Recognition of a helix-turn-helix protein by an antibody Fv

The target was a helix-turn-helix domain-containing protein from Pseudomonadaceae: METTKSDSDLCREALEKVLELCKGSQSELARRIGGTVKQPHVWKWLRAGRVPVERVHAVSRAVDGAVLPHELRPDLPELFPAPDVVSAAAGKLVASGGSAVAKAA

The starting Fv, its residues tagged HC or LC and numbered sequentially along each chain, was: VH: EVQLVQSGAEVKKPGASVKVSCKASGYNSDFFRIHWVRQAPGQGLEWIGGINPFWGETKYRRKFQGRVTMTADTSTSTVYMELSSLRSEDTAVYYCTRLVFGGRDWYLAYWGQGTLVTVSS VL: DVQVTQSPSSLSASVGDRVTITCRSSQSLYYGGYYYSLSWYLHKPGKAPQLLIYGVSNRASGVPDRFSGSGSGTDFTLTISSLQPEDFATYYCLQTTYSSGTFGQGTKVEIK

A model of the two together, with the target as the first chain:
């Protein structure tokens, strides 16, 4: 029974999806992102309950787009707008801001 | 391999409480979400609620709100479900199950073996 | 609240038969700004439920290819293309989110 979710709840859920795709490993996510990102940075994001703005695209790429930028930060739709149904054809389902269609036929 | 092992069967009287444990092993994860599902005799599967121990977040089906409490001990990878004010209709097999995300969907991939709770006078 | 209805409640079939079970939700998988996932489970007495299909149509690891799922909108089906002796069980669909779930009432598949 889901009647309302806050943006804070959605940000946490998206980060959990990312961690599930990394088999629950914060170190694996950090490794996929690369650069200066290490496990303690991921821990900080988990405590904050969201991915920092500057890391959103890198996190989405780390899971091959299975969690999209607008899904990681639904609180920031001007920075990370949801794609329409056609734009999502190469990926999976569009998040809450768009149509829930896995792929165009 | 992920495994969920539950505590043993319980026999309780009406009005009592029961606390069922669910220990996760084989995890390569710093966090997880566990749901609880039951099946009363002759009935189908019924979702009770869930817990994410990392955030301390719980959600319960409205019918169980006020009677169910879910808690966790992350140091032992164990989740607990406590159901109070037991009635005969609470007689059921109780399952813990782990929520998994893949292919852009949530689903219940791993299940405990079940715990029979019998409520009888 | 989402309501999920399975049909039929039970059926009798022989080994080798094609079996189709339907699941109807009171609302589409995308409703009121929320996305819902749909999955199918097999349940035998004395055993834990077993995942068969997730995301409407994706077979779980180790599930034989005689099991398939399909559907859209509010109507979903599980098909067993050629029933085997081990397939006699009760089948459930589940509509779920991260924090909640609603099972269908189940379909018991019995040997004829």

All structures and binding outcomes were computed, and none was checked by experiment.

The first candidate, HC R33Y with LC G33Y, was predicted to be severely damaging. HC Arg33 had grazed target Glu16, and LC Gly33 had no lasting contact. The double tyrosine variant could not be placed reliably, a loss those sparse contacts did not explain. The starting design remained the reference, the best so far and the base for further swaps.

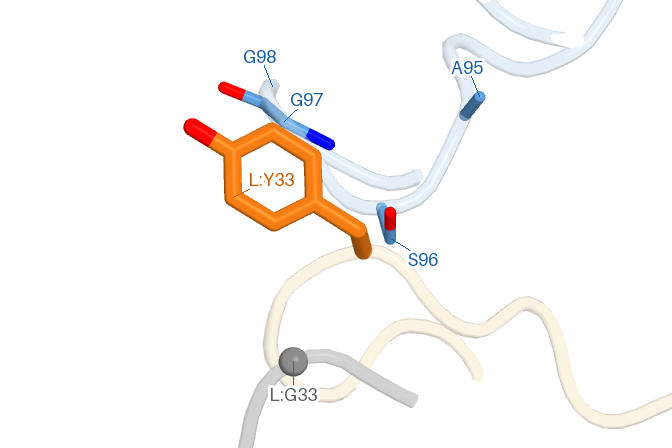
LC G33Y overlaid on the earlier pose near target Ala95 to Gly98, with the old residue gray, the new orange and the target blue. Each close-up shows one of several predicted models, with close polar atoms joined by dashes; the discussion ignores those that don't recur across predictions.

LC G33N with LC Y34R was predicted to improve binding and became the reference. LC Tyr34 had rested against target Thr4 and Lys5 and hydrogen-bonded to the Lys5 backbone, whereas neither new residue held a contact. The benefit may have come from a shift in pose, which brought HC Phe31 against target Leu46 and HC Phe54 against target Arg47, and added a backbone hydrogen bond from HC Arg33 to target Glu16.

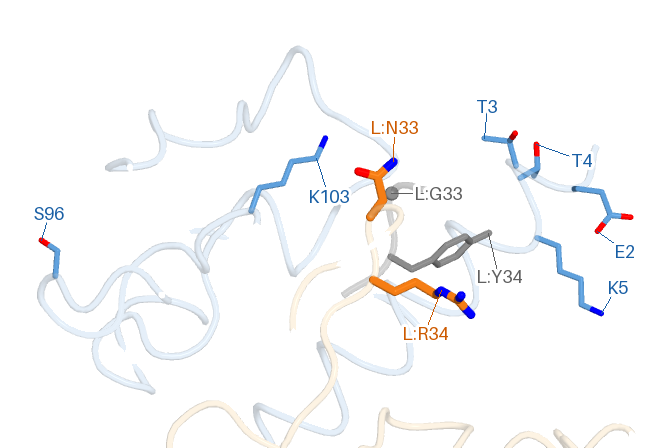
LC G33N and Y34R near target Glu2 to Lys5.

Combining HC W55Q, V100K and R104L with LC N33W ranked far lower, leaving no credible pose. HC Trp55 had lain against target Arg12 and bonded to the Leu46 backbone, while HC Arg104 had a salt bridge to target Glu71 and a hydrogen bond to the Ala66 backbone. A leucine side chain can make neither polar link, one plausible cause among the four swaps.

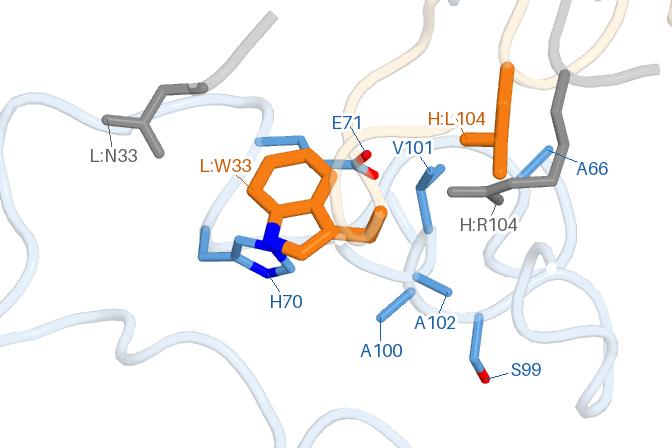
HC R104L and LC N33W overlaid on the earlier pose near target Ala66, His70, Glu71 and Ser99 to Ala102.

HC E57R, F101D and W106S with LC Y35I were predicted to be very harmful, and the model found no dependable placement. HC Phe101 had covered target Lys17, Glu20 and Leu21, and HC Trp106 had covered target Glu13, Glu16 and Lys17. Removing both rings from this helix probably outweighed any relief of the repulsion between HC Glu57 and target Asp9.

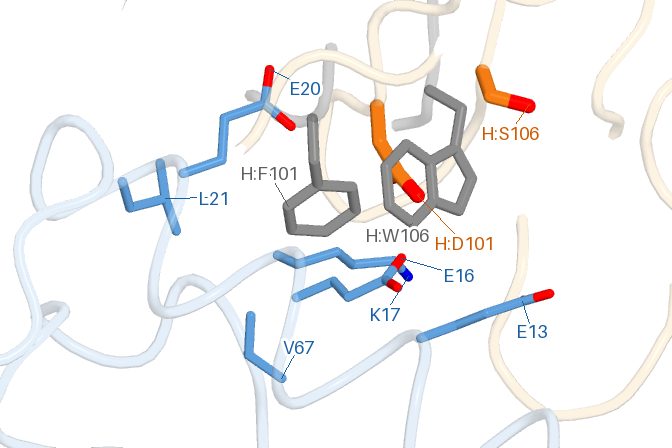
HC F101D and W106S beside target Glu13, Glu16, Lys17, Glu20 and Leu21.

A candidate carrying HC F31Y, F54M and G103K with LC Y35D was predicted to bind far more weakly, its pose uncertain. HC Phe31 had nestled against target Glu16, Leu19 and Leu46, and HC Phe54 against target Trp43, Leu46 and Arg47. This largely nonpolar patch may be sensitive to shape, though the two added charges could also have been responsible.

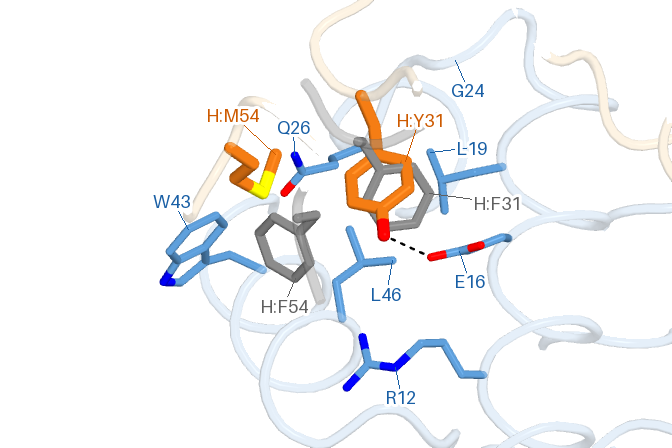
HC F31Y and F54M near target Glu16, Leu19, Trp43 and Leu46.

Pairing HC F54Y with HC W106L was predicted to impair binding greatly, and no trustworthy pose emerged. Tyrosine added a hydroxyl to the ring that had met target Trp43 and Leu46. Leucine lacked the broad face of HC Trp106 and the ring NH that could bond to target Glu13. Either change might have caused the loss.

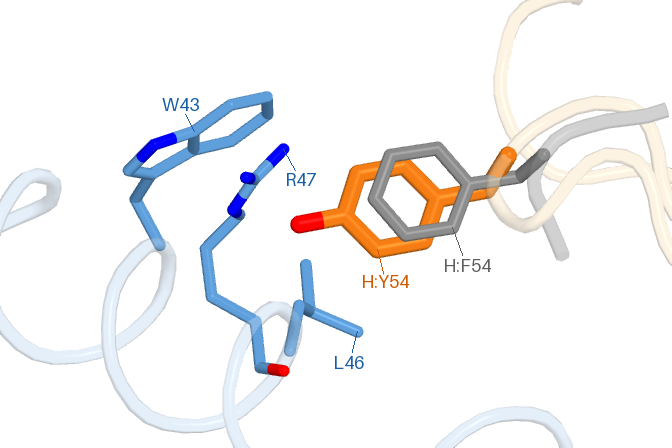
HC F54Y beside target Trp43, Leu46 and Arg47.

With HC F101P and R104T, the design ranked far lower. Proline still met target Lys17 and Glu20 but lost Leu21 and the backbone hydrogen bond to Glu20. Threonine, short and neutral, gave up the links to target Glu71 and Ala66. In the shifted pose HC Arg33 gained salt bridges to target Glu13 and Glu16, apparently too little compensation.

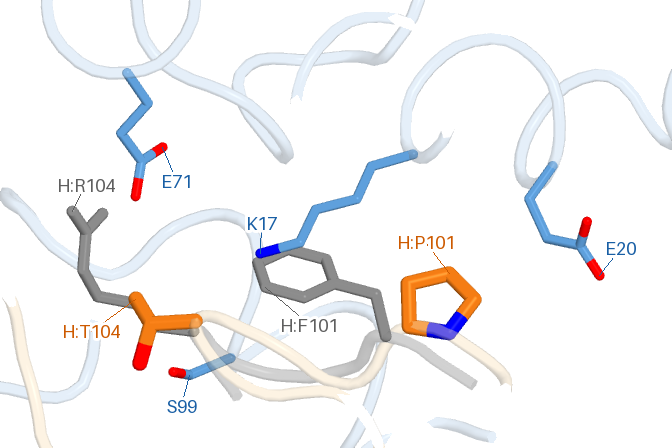
HC F101P and R104T near target Lys17, Glu20 and Glu71, with the old binder overlaid on the new pose.

HC F54Q, R98Y and F101Y, joined by LC Y35F, were predicted to be highly damaging and gave no reliable complex. Glutamine replaced the ring beside target Trp43 and Leu46, and HC R98Y removed the charge that had paired with target Glu20. Both were plausible causes, but no single swap could be blamed.

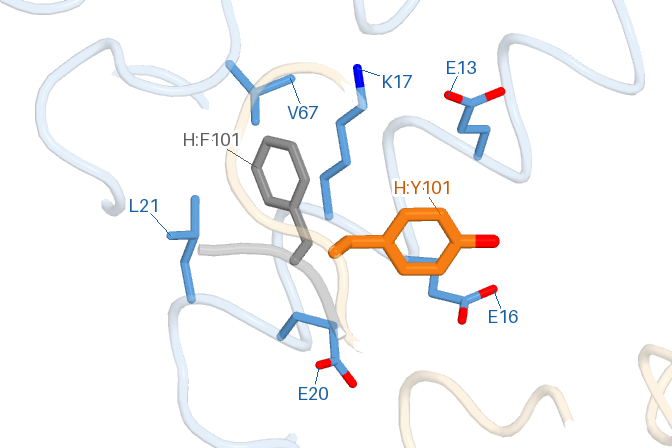
HC F101Y overlaid on the earlier pose near target Lys17, Glu20 and Leu21.

For HC F31H with HC W106R, the prediction was much weaker binding, with the placement unresolved. Histidine offered a more polar ring to target Leu19 and Leu46. Arginine might seem suited to target Glu13 and Glu16, but HC Trp106 had packed against them, and charge may have been a poor substitute for that surface.

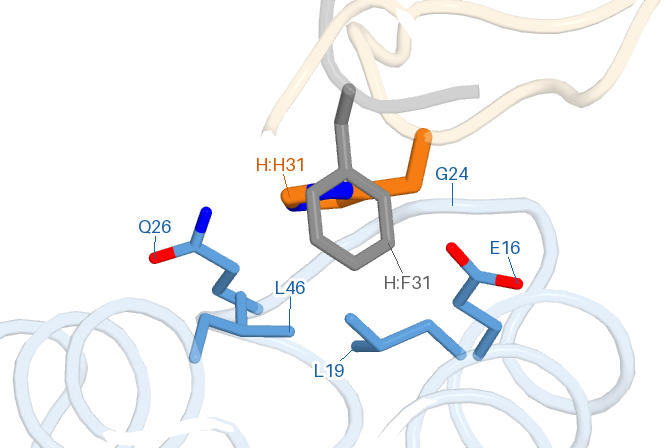
HC F31H near target Glu16, Leu19, Gly24 and Leu46.

HC N28D and F32M with LC Y30K and N33F ranked lower. HC Phe32 had pressed against target Glu16, Glu20 and Gly24, whereas methionine only brushed Glu20. The pose moved, and hydrogen bonds to both glutamates disappeared. New contacts, including LC Phe33 against target Thr4 and a salt bridge from HC Arg33 to target Glu16, seemingly fell short of replacing them.

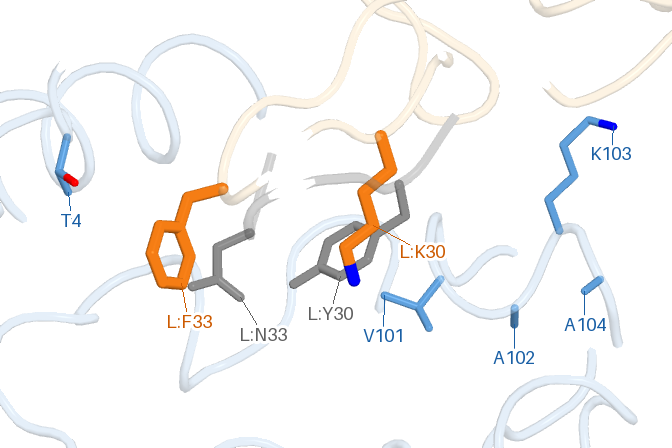
LC Y30K and N33F near target Thr4 and Val101 to Ala104.

The single swap LC Y98V was predicted to be advantageous and was carried forward. Valine kept the packing against target Glu13 and Glu16 but gave up the tyrosine's hydrogen bond to Glu16. As the pose adjusted, HC Arg33 and HC Phe101 lost backbone hydrogen bonds, while HC Ser29 and HC Asp30 gained bonds to the target backbone at Lys23, Gly24 and Gln26. The smaller side chain may have let the heavy chain settle against that stretch.

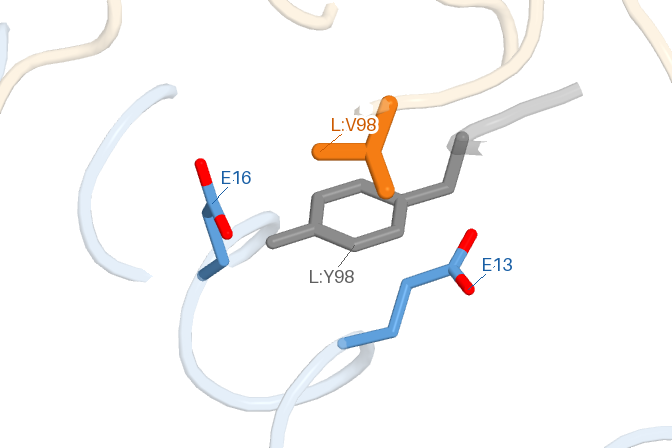
LC Y98V beside target Glu13 and Glu16.

HC F101Y and G103N with LC T96M and T97D ranked higher, giving a new reference. HC Tyr101 lay across target Lys17, Glu20 and Leu21, where phenylalanine in the preceding reference had met only Lys17 and Leu21. LC Asp97 skimmed target Lys5, and the other two made no persistent contact. Credit could not be divided, but HC F101Y, earlier part of a damaging set, was evidently acceptable here.

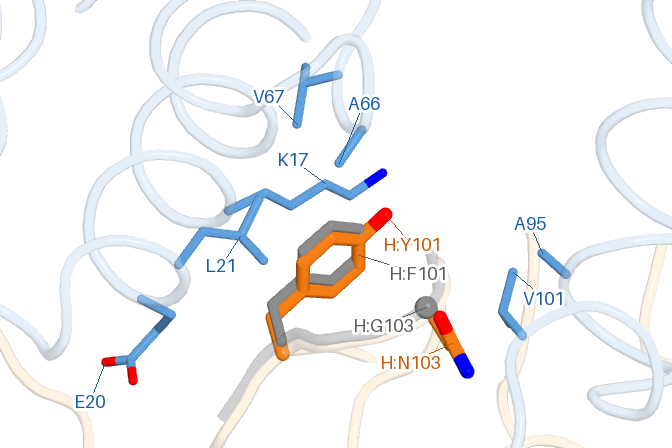
HC F101Y and G103N near target Lys17, Glu20, Leu21, Ala66 and Val67.

HC N52S and L99I together were predicted to impair binding severely. HC Asn52 had hydrogen-bonded to target Glu16, which the shorter serine scarcely reached, while HC residue 99 stayed at the fringe of target Glu20. The pose also shifted, stripping HC Ser29 and HC Asp30 of bonds to the backbone of target Gly24 and Gln26, which probably deepened the loss.

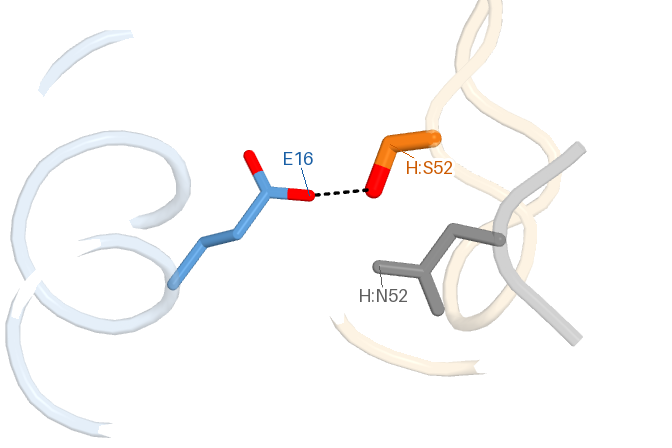
HC N52S beside target Glu16.

When HC N52S was paired with HC D30N instead, the candidate was predicted to bind more weakly. Serine again lost the bond to target Glu16, and asparagine kept none of the hold that HC Asp30 had on target Gly24 and Gln26. New salt bridges, from HC Asp105 to target Lys103 and from LC Asp97 to target Lys5, may have softened the cost.

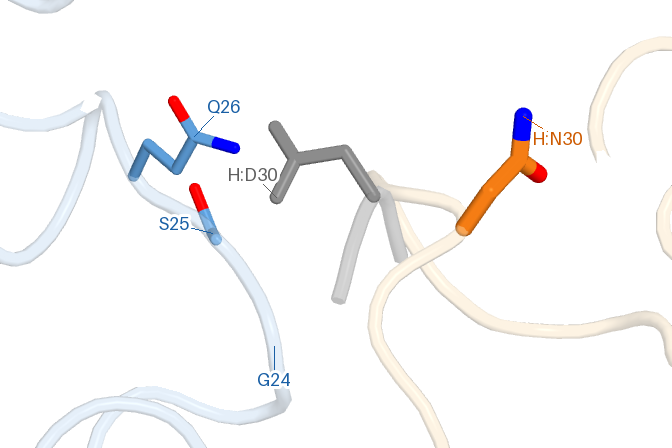
HC D30N beside target Gly24, Ser25 and Gln26.

HC D30S with LC V98H ranked far lower. Histidine packed against target Lys5 and Glu13 and hydrogen-bonded to the latter, but HC Ser30 lost touch with the target, and HC Phe31 lost its backbone bond to target Gly24. The pose had moved, and releasing this loop likely cost more than the light chain gained.

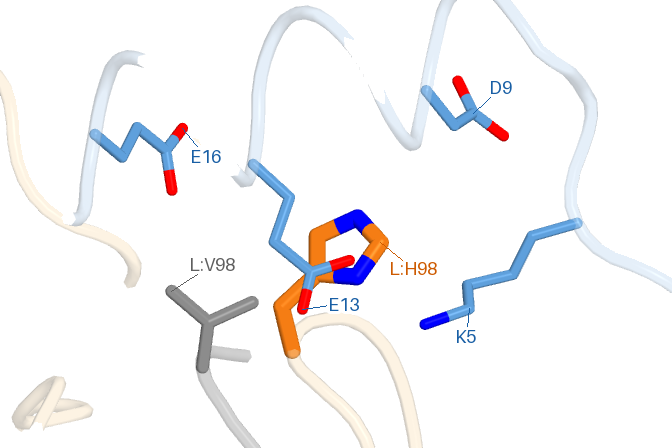
LC V98H near target Lys5, Asp9, Glu13 and Glu16.

The set of HC Y27F and S29T with LC S57F and A60M was predicted to be very harmful. Threonine still touched target Gly24 but lacked the hydrogen bonds that HC Ser29 had made to the backbone of target Lys23 and Gly24. Its extra methyl may have fitted poorly, or the new contact of LC Phe57 with target Ala100 and Val101 may have driven the accompanying shift in pose.

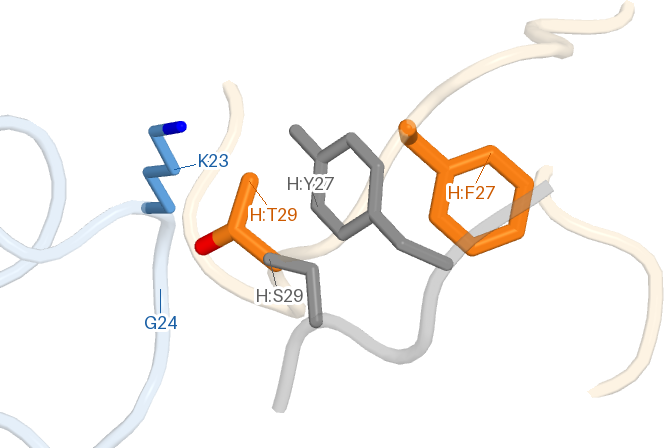
HC S29T and Y27F beside target Lys23 and Gly24.

A candidate with HC F31E and W106Y was predicted to bind far more weakly. It adopted a different pose, in which HC Glu31 paired with target Arg50 and Arg73, and HC Tyr106 kept none of the tryptophan's packing on target Glu16 and Lys17. A carboxylate presumably suited target Leu19 and Leu46 poorly and found charged partners elsewhere.

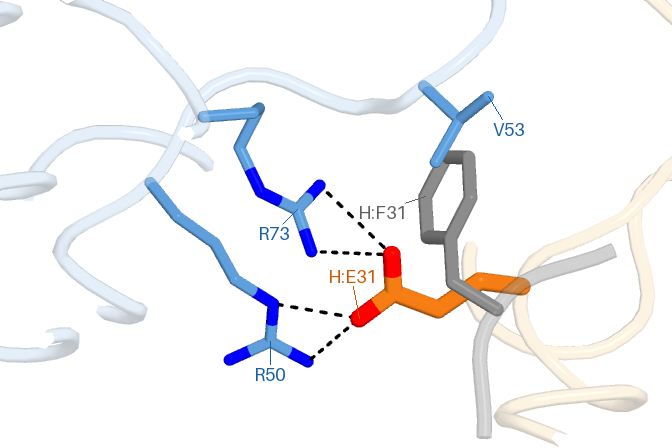
HC F31E near target Arg50, Val53 and Arg73, with the old binder overlaid on the new pose.

The best design carried HC F101Y and G103N with LC G33N, Y34R, T96M, T97D and Y98V. It ranked far higher than the start, and its interface was predicted with confidence. Its sequence was: VH: EVQLVQSGAEVKKPGASVKVSCKASGYNSDFFRIHWVRQAPGQGLEWIGGINPFWGETKYRRKFQGRVTMTADTSTSTVYMELSSLRSEDTAVYYCTRLVYGNRDWYLAYWGQGTLVTVSS VL: DVQVTQSPSSLSASVGDRVTITCRSSQSLYYGNRYYSLSWYLHKPGKAPQLLIYGVSNRASGVPDRFSGSGSGTDFTLTISSLQPEDFATYYCLQMDVSSGTFGQGTKVEIK

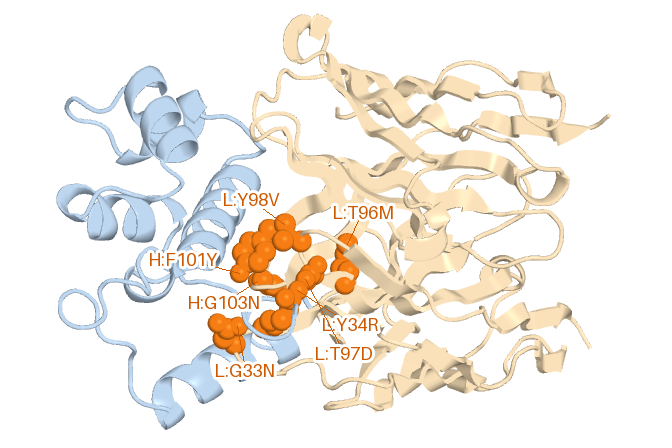
The final complex, with the target pale blue, the binder pale orange and side chains that differ from the start as orange spheres.

The predictions favored aromatic cover on two target surfaces: HC Phe31 and HC Phe54 over the patch around Leu19, Trp43 and Leu46, and HC Trp106 with tyrosine or phenylalanine at HC 101 along the helix from Glu16 to Leu21. Around these, the best model matched the target's charges, with HC Arg33 and HC Asn52 at Glu16, HC Arg98 at Glu20, HC Arg104 at Glu71, and HC Glu57, alongside HC Trp55, at Arg12. HC Ser29 and HC Asp30 held the target backbone from Lys23 to Gln26.

In the light chain, compact valine was preferred to tyrosine at LC 98, the only swap tested alone; the other preferences were inferred from combinations. LC Asn33 and LC Arg34, initially without contacts, ended up against the target's N-terminal segment. The predictions disfavored candidates that replaced the central rings with small or charged side chains, removed the bridging arginines, or altered HC Ser29, HC Asp30 or HC Asn52 even conservatively, and new salt bridges elsewhere did not rescue them.